# Nanobody design against a Bacteroidota cyclic nucleotide-binding domain-containing protein

Target sequence: MTELQEYIGNYFGITREDMNQVSALFIEEHLPKGDFYIQSGQHCDKLSFVKEGFIRVFAHTEQKEVTQWISTKGYFITDLNSFIFQQKARWEMQAISDCTLYTIHKENYKLLNNLVPNWAEMEKRFIAACFVTLEDRVFKHLSLNAEDRYQQLFEQNKELFNQVPLQYLASMLGMSPETFSRIRSKKSS

Starting nanobody, numbered sequentially along the chain: QVQLQESGGGLVQAGGSLRLTCALSERTFGIFNMGWFRQPPGKEREFVASLNTVFGTTHYTDSVKGRFTISRDNAENTLYLQMNSLKTEDTAVYYCAAADGLGSVRFEPNLYWGQGTQVTVSS

Co-folded model of the target and the binder:
Amino acid sequence: MTELQEYIGNYFGITREDMNQVSALFIEEHLPKGDFYIQSGQHCDKLSFVKEGFIRVFAHTEQKEVTQWISTKGYFITDLNSFIFQQKARWEMQAISDCTLYTIHKENYKLLNNLVPNWAEMEKRFIAACFVTLEDRVFKHLSLNAEDRYQQLFEQNKELFNQVPLQYLASMLGMSPETFSRIRSKKSS
Amino acid sequence: QVQLQESGGGLVQAGGSLRLTCALSERTFGIFNMGWFRQPPGKEREFVASLNTVFGTTHYTDSVKGRFTISRDNAENTLYLQMNSLKTEDTAVYYCAAADGLGSVRFEPNLYWGQGTQVTVSS
């Protein structure tokens, strides 16, 4: 089983019988550091698994950039509003390192209805799992204080703290860089 | 906070069986991929088995296929590893692992880990 096939199985539940046809719909592509996977206001007609690198997902308010998430190896990226509903993309998605992706374009993604038995059920499960994950993230933002959010991210993914500019981490945790620095200093003493 | 606690390890003769248990902390949500890893004496930690609960799919390292079975009781929030036909090569510390969100225990480099439980298979 190739690495791509492991991603396809993890996110879509596709079995060995269909795997060769489905994996053939993906291409491997490179996204250089600083380049955009998608920019807000464009149409996103693709979904990708991250093979290597870091991609920052963010949007602008009148006052600042707000980092929603940083996607990396083992995860996927797309703008669901644009990919599913054909509306303009909400998010900026920018490589903050050199990235390698496995990409399926929307016209090929639509073929899954014909190639995969029970695809509607598989897609429903994929979307439901995404929603449950997002619900948990929202609840943590509402129920935990800044120090607890900091500690959870640090314990879960120390590599992000080593590889990603701290201003993006502070934004993702819903705090100012000053608050982030204060919490870091307190935990160091 | 996601916390994992293994139990069920011990000493067993070759050809015997053990069932490992991994309890997830109460009210754990958004965990869809779990697995078992092991660290044999003097070796690096290695993958044993994984379960994707979204689709019910499993993966096993070749050396354990047909002998080990991974399963999860969602009502009890518990992951199991049933180990049959144990060999001396299966001697290791066994770790329960979980990926955050939609991450896969096979791909995601950052996993939640338990403390480990020792399995010793004597000849």

All structures and outcomes here are computed predictions, unverified by measurement.

## Trial 1: S104L/F107Y

Relative to the starting design, S104L/F107Y was predicted to favor complex formation. In CDR3, S104 had touched only target N10. Leucine also lay against Y7 and Y11 on that helix, and its backbone hydrogen-bonded to target G74. Y107 added a hydrogen bond to target E6 through a hydroxyl that phenylalanine lacks. Either swap could explain the gain, and both were carried forward.

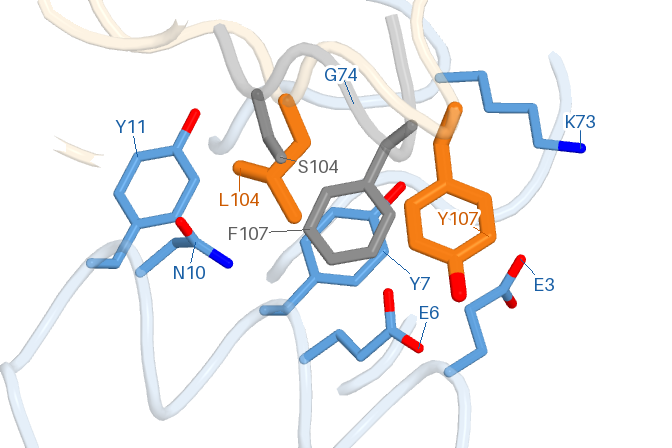
S104L/F107Y near target E6, Y7, N10, Y11 and G74, with old side chains gray, new ones orange and target residues blue. In every panel, a dashed line is a polar contact in that particular model; the discussion ignores those that don't recur across predictions.

## Trial 2: D100Q/N110F

D100Q/N110F was introduced into CDR3, and predicted binding declined from the best design so far. Q100 kept its backbone hydrogen bond to target Y75 but lost aspartate's salt bridge to K140 and contact with Q156. F110 reached target F54, T72 and L160, giving up a hydrogen bond to the E159 backbone. The added hydrophobic contact apparently did not repay the polar losses.

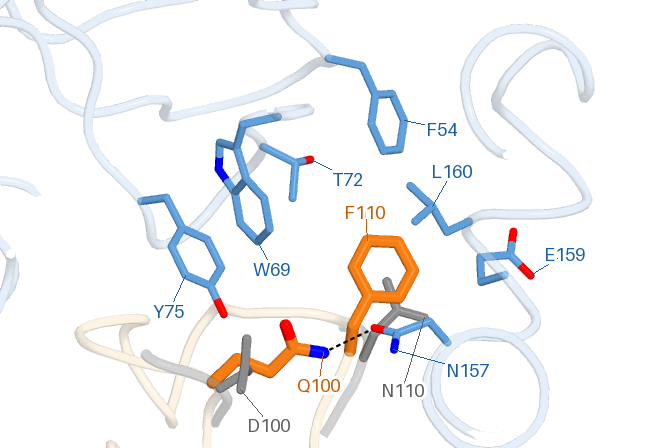
D100Q/N110F with target F54, Y75, N157, E159 and L160.

## Trial 3: E108T/N110F

The E108T/N110F variant, modelled with the target, seemed a much weaker binder. T108 stayed against target Y75 without glutamate's hydrogen bond to it. This time F110 found no stable contact, whereas asparagine had engaged target Q156, N157 and E159. Binder D100 also lost its backbone bond to target Y75, suggesting that CDR3 had shifted.

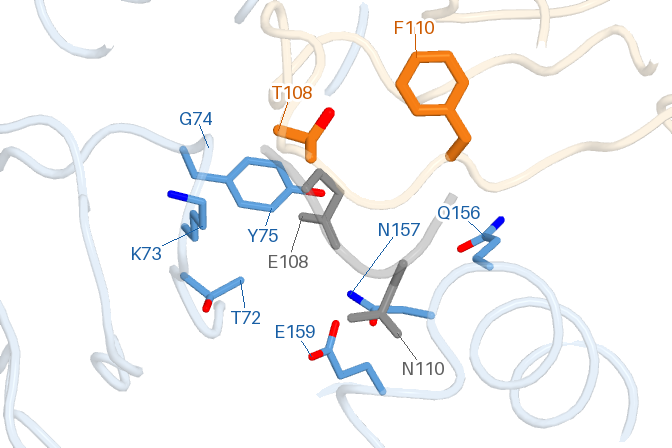
E108T/N110F with target G74, Y75, Q156, N157 and E159.

## Trial 4: F55N/L102V

Against the best design so far, F55N/L102V strongly disfavored the modelled complex. In CDR2, F55 had covered target N10 through G13, M122 and R125. The small, polar asparagine retained only G13 and a hydrogen bond to the N10 backbone. In CDR3, V102 preserved leucine's contacts with target Y11, A129 and C130, so losing the aromatic ring was the likelier cause.

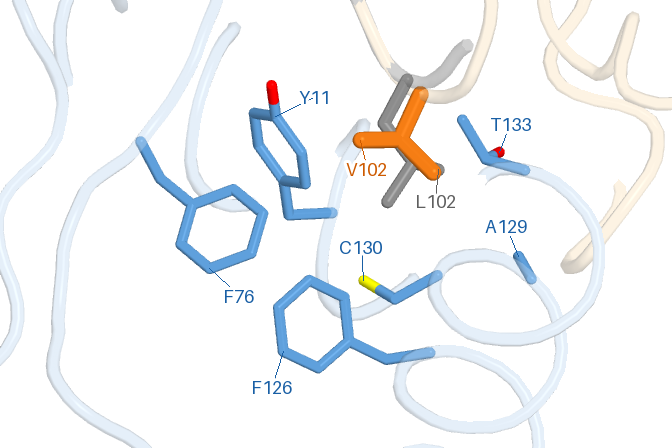
L102V among target Y11, F76, A129 and C130.

## Trial 5: D100Q/E108T

With D100Q/E108T, predicted binding improved. Q100 held target Y75 and Q156, and although it forfeited the K140 salt bridge, it removed a negative charge near target D136. Binder F29 now rested against that aspartate. T108 traded a hydrogen bond to target Y75 for one to the K73 backbone.

Both swaps were kept in the new best design so far. Each had fared badly alongside N110F, which pointed to that phenylalanine as the earlier liability.

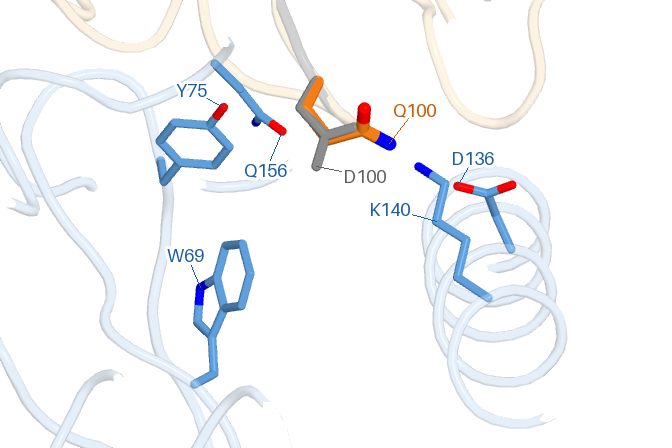
D100Q with target Y75, D136, K140 and Q156.

## Trial 6: V54I/L104S

The V54I/L104S variant appeared to bind more weakly in the model. In CDR2, I54 kept valine's hold on target R125 and added A129. Serine at 104 hydrogen-bonded to target E6 but let go of N10, Y11 and the G74 backbone. This suggested that leucine's hydrophobic bulk mattered more than an extra polar contact.

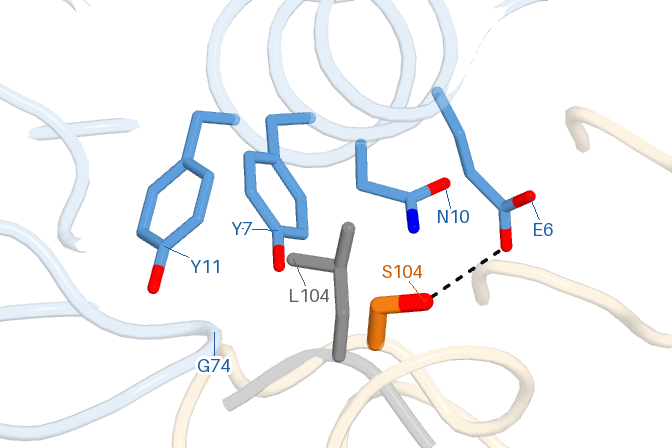
L104S with target E6, Y7, N10, Y11 and G74.

## Trial 7: L102Y/Y107R

L102Y/Y107R was predicted to disfavor complex formation markedly. Y102 gained hydrogen bonds to the target backbone at N10 and Y11 but lost C130, perhaps fitting this largely nonpolar site less well than leucine. R107 formed salt bridges with target E3 and E6 while losing tyrosine's contact with K73. Binder T108 also released the K73 backbone. Charge pairing did not rescue the combination.

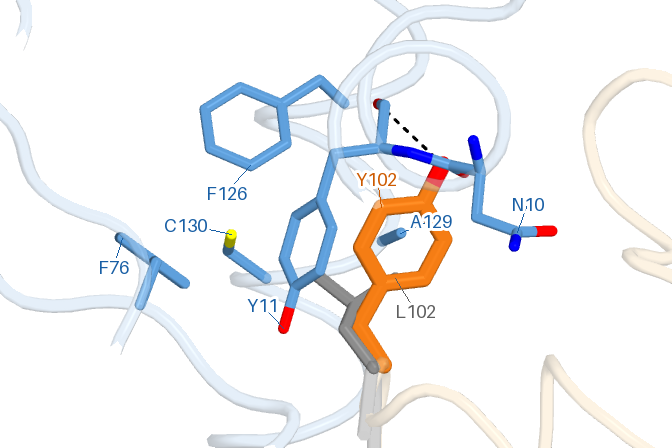
L102Y with target N10, Y11, F126, A129 and C130.

## Trial 8: V54E/L102G

Swapping in V54E/L102G brought a decline in predicted binding. E54 stayed on target R125 and added a hydrogen bond to the F126 backbone. G102 still bonded to the target through its main chain, but had no side chain to fill the space among Y11, F126, A129 and C130. That vacancy plausibly outweighed the new hydrogen bonds.

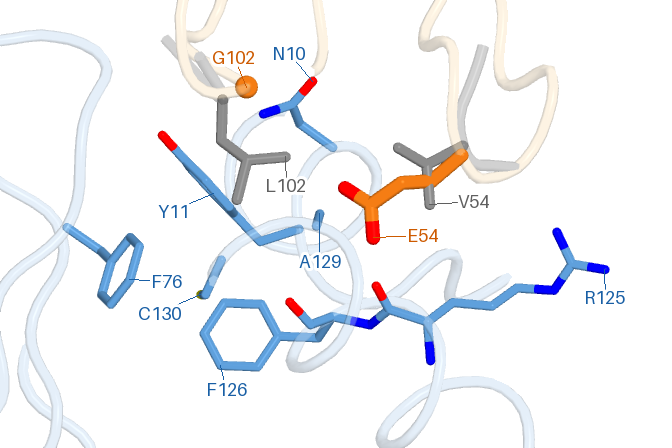
V54E/L102G with target Y11, R125, F126, A129 and C130.

## Trial 9: Q100T/Y107E

Modelled in the complex, the Q100T/Y107E variant looked far weaker than the best design so far. T100 preserved glutamine's contacts and added a hydrogen bond to target Y75. E107 formed a salt bridge with target K73, but put a negative charge beside E3 and E6, where tyrosine had bonded to E6. Repulsion was the most likely explanation.

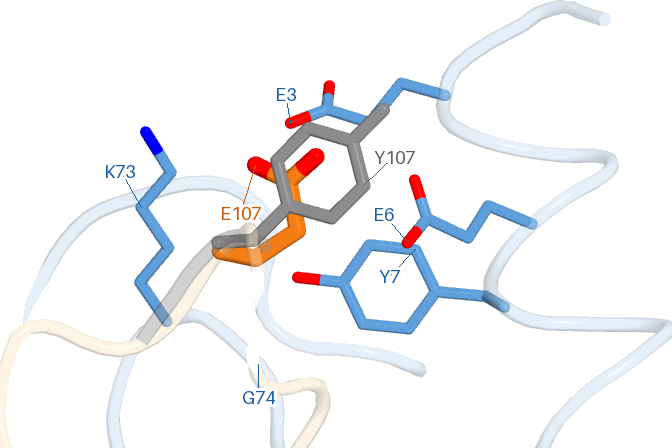
Y107E with target E3, E6, Y7 and K73.

## Trial 10: Q100D/L104P

Q100D/L104P seemed to disfavor the predicted complex. The restored aspartate hydrogen-bonded to target Q156, but its earlier K140 salt bridge did not return. Proline has no backbone NH, and P104 lost leucine's bond to target G74 along with its contacts to N10 and Y11. Binder G103 took over the G74 bond, but L102 lost its own to target Y11, suggesting a less favorable loop shape.

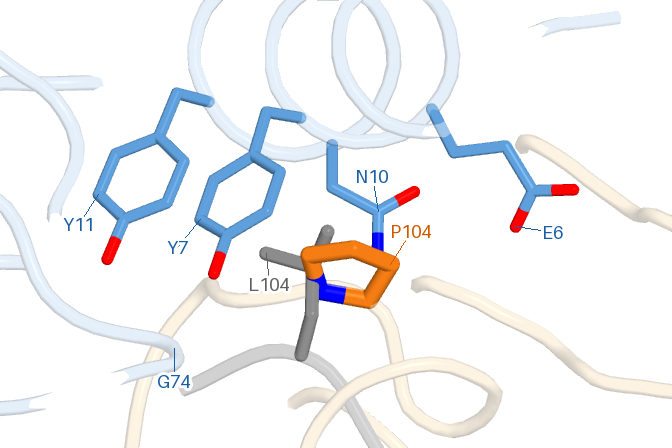
L104P with target E6, Y7, N10, Y11 and G74.

## Trial 11: N52L/F55V

N52L/F55V was made in CDR2, and predicted binding fell sharply. L52 still touched target N10 but could not replace asparagine's hydrogen bond to its backbone. Of phenylalanine's broad footprint, V55 kept only target G13. As with F55N, a small side chain left M122 and R125 out of reach, so hydrophobicity alone seemed insufficient here.

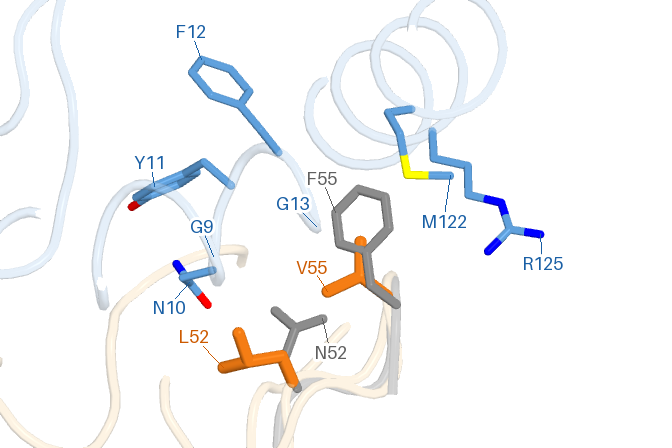
N52L/F55V with target N10, Y11, F12, G13, M122 and R125.

## Trial 12: L102P/L104E

The L102P/L104E variant was predicted to be a far weaker binder. The model could not place it reliably, so there were no new contacts to interpret. The two leucines had flanked target Y11 and made backbone bonds to Y11 and G74. Proline could have distorted the loop, and glutamate would have brought a like charge toward target E6.

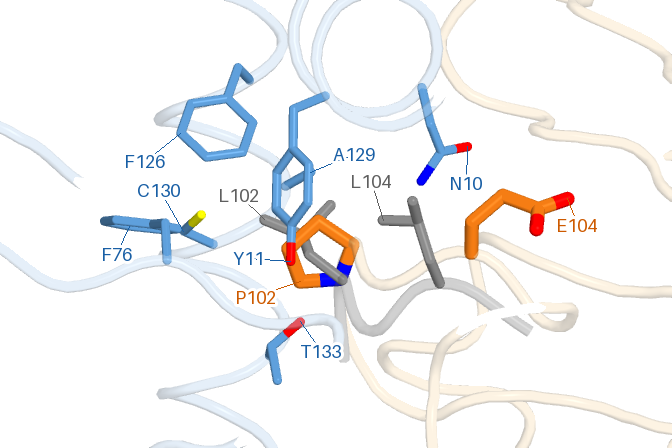
L102P/L104E with target N10, Y11, F126, A129 and C130.

## Trial 13: T57N/L111Y

Relative to the best design so far, T57N/L111Y disfavored the computed complex. N57 in CDR2 kept threonine's hydrogen bond to the target G9 backbone, and Y111 in CDR3 kept leucine's backbone bond to target Q156. Binder F29 slipped off target D136, but the contacts offered no clear explanation.

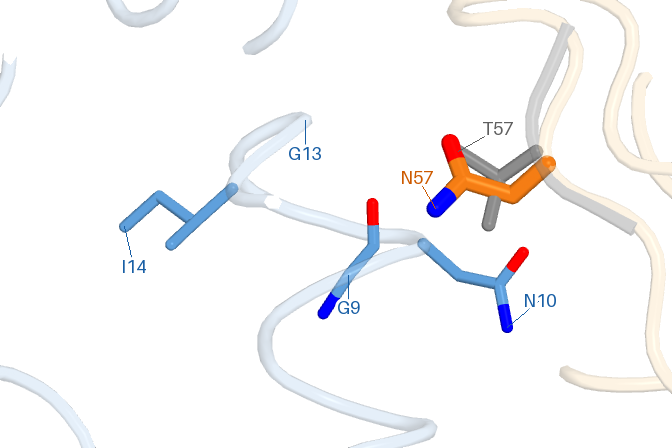
T57N near target G9, N10, G13 and I14.

## Trial 14: N33H/G103W

After N33H/G103W, predicted binding dropped steeply. H33 in CDR1 leaned on target N10, which asparagine had only grazed. Glycine at 103 had made little contact, whereas tryptophan pressed against target W69, T72, G74 and Y75. Meanwhile binder Q100 lost its backbone bond to target Y75, and both CDR3 leucines lost contacts. The bulky ring may have pushed the loop out of position.

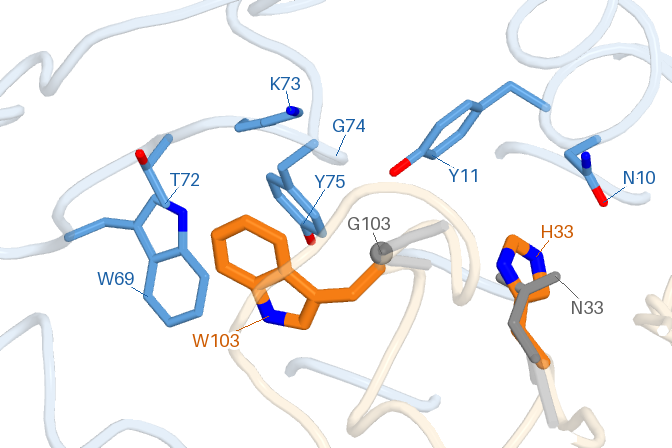
N33H/G103W with target N10, W69, T72, G74 and Y75.

## Trial 15: G101P/R106K

The modelled G101P/R106K variant seemed a weaker binder. P101 rested on target W69, Y75 and T133, where glycine had only brushed T133. K106 kept the salt bridge to target E6 without arginine's additional packing, and binder L102 drew away from target F126. Either a stiffened loop or the slimmer side chain could have been responsible.

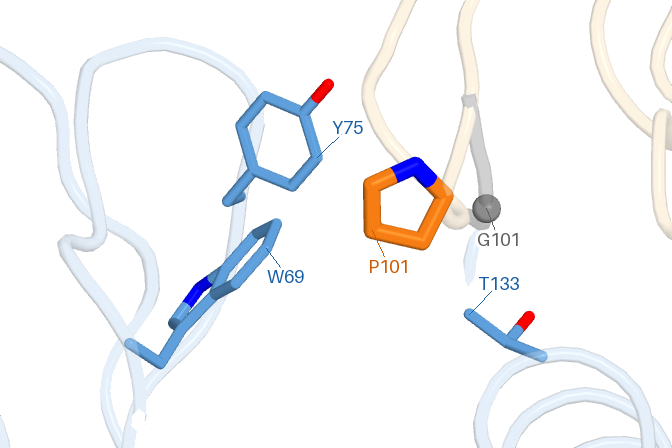
G101P with target W69, Y75 and T133.

## The final design and what the target favors

The best design overall came from trial 5. It carried D100Q/S104L/F107Y/E108T and was predicted to bind far better than the start, with a confidently modelled interface.

Final sequence: QVQLQESGGGLVQAGGSLRLTCALSERTFGIFNMGWFRQPPGKEREFVASLNTVFGTTHYTDSVKGRFTISRDNAENTLYLQMNSLKTEDTAVYYCAAAQGLGLVRYTPNLYWGQGTQVTVSS

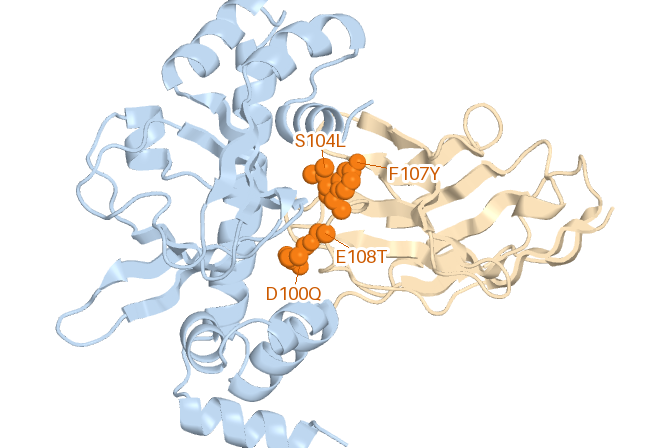
The final complex, with the target pale blue, the binder pale orange and side chains that differ from the start as orange spheres.

Because swaps came in pairs, preferences at single positions are inferences. The predictions favor a hydrophobic center, with a large aromatic at binder 55 covering target Y11, F12, M122 and R125. They favor leucine at 102 between target Y11, F126, A129 and C130, and leucine at 104 along target Y7, N10 and Y11.

Around that center, they favor binder Y107 and R106 against target E6, and the neutral pair Q100 and T108 beside target Y75. Asparagines suit binder 52 and 110, where they hydrogen-bond to target N10 and N157, respectively. The CDR3 backbone bonds to target Y11, G74 and Y75 appear worth preserving.

The predictions argue against shrinking binder 55, 102 or 104, placing either charge at 107, or putting phenylalanine at 110. They also discourage prolines at 101, 102 and 104, and bulk in place of G103. Added contacts repeatedly failed to help when existing ones were displaced.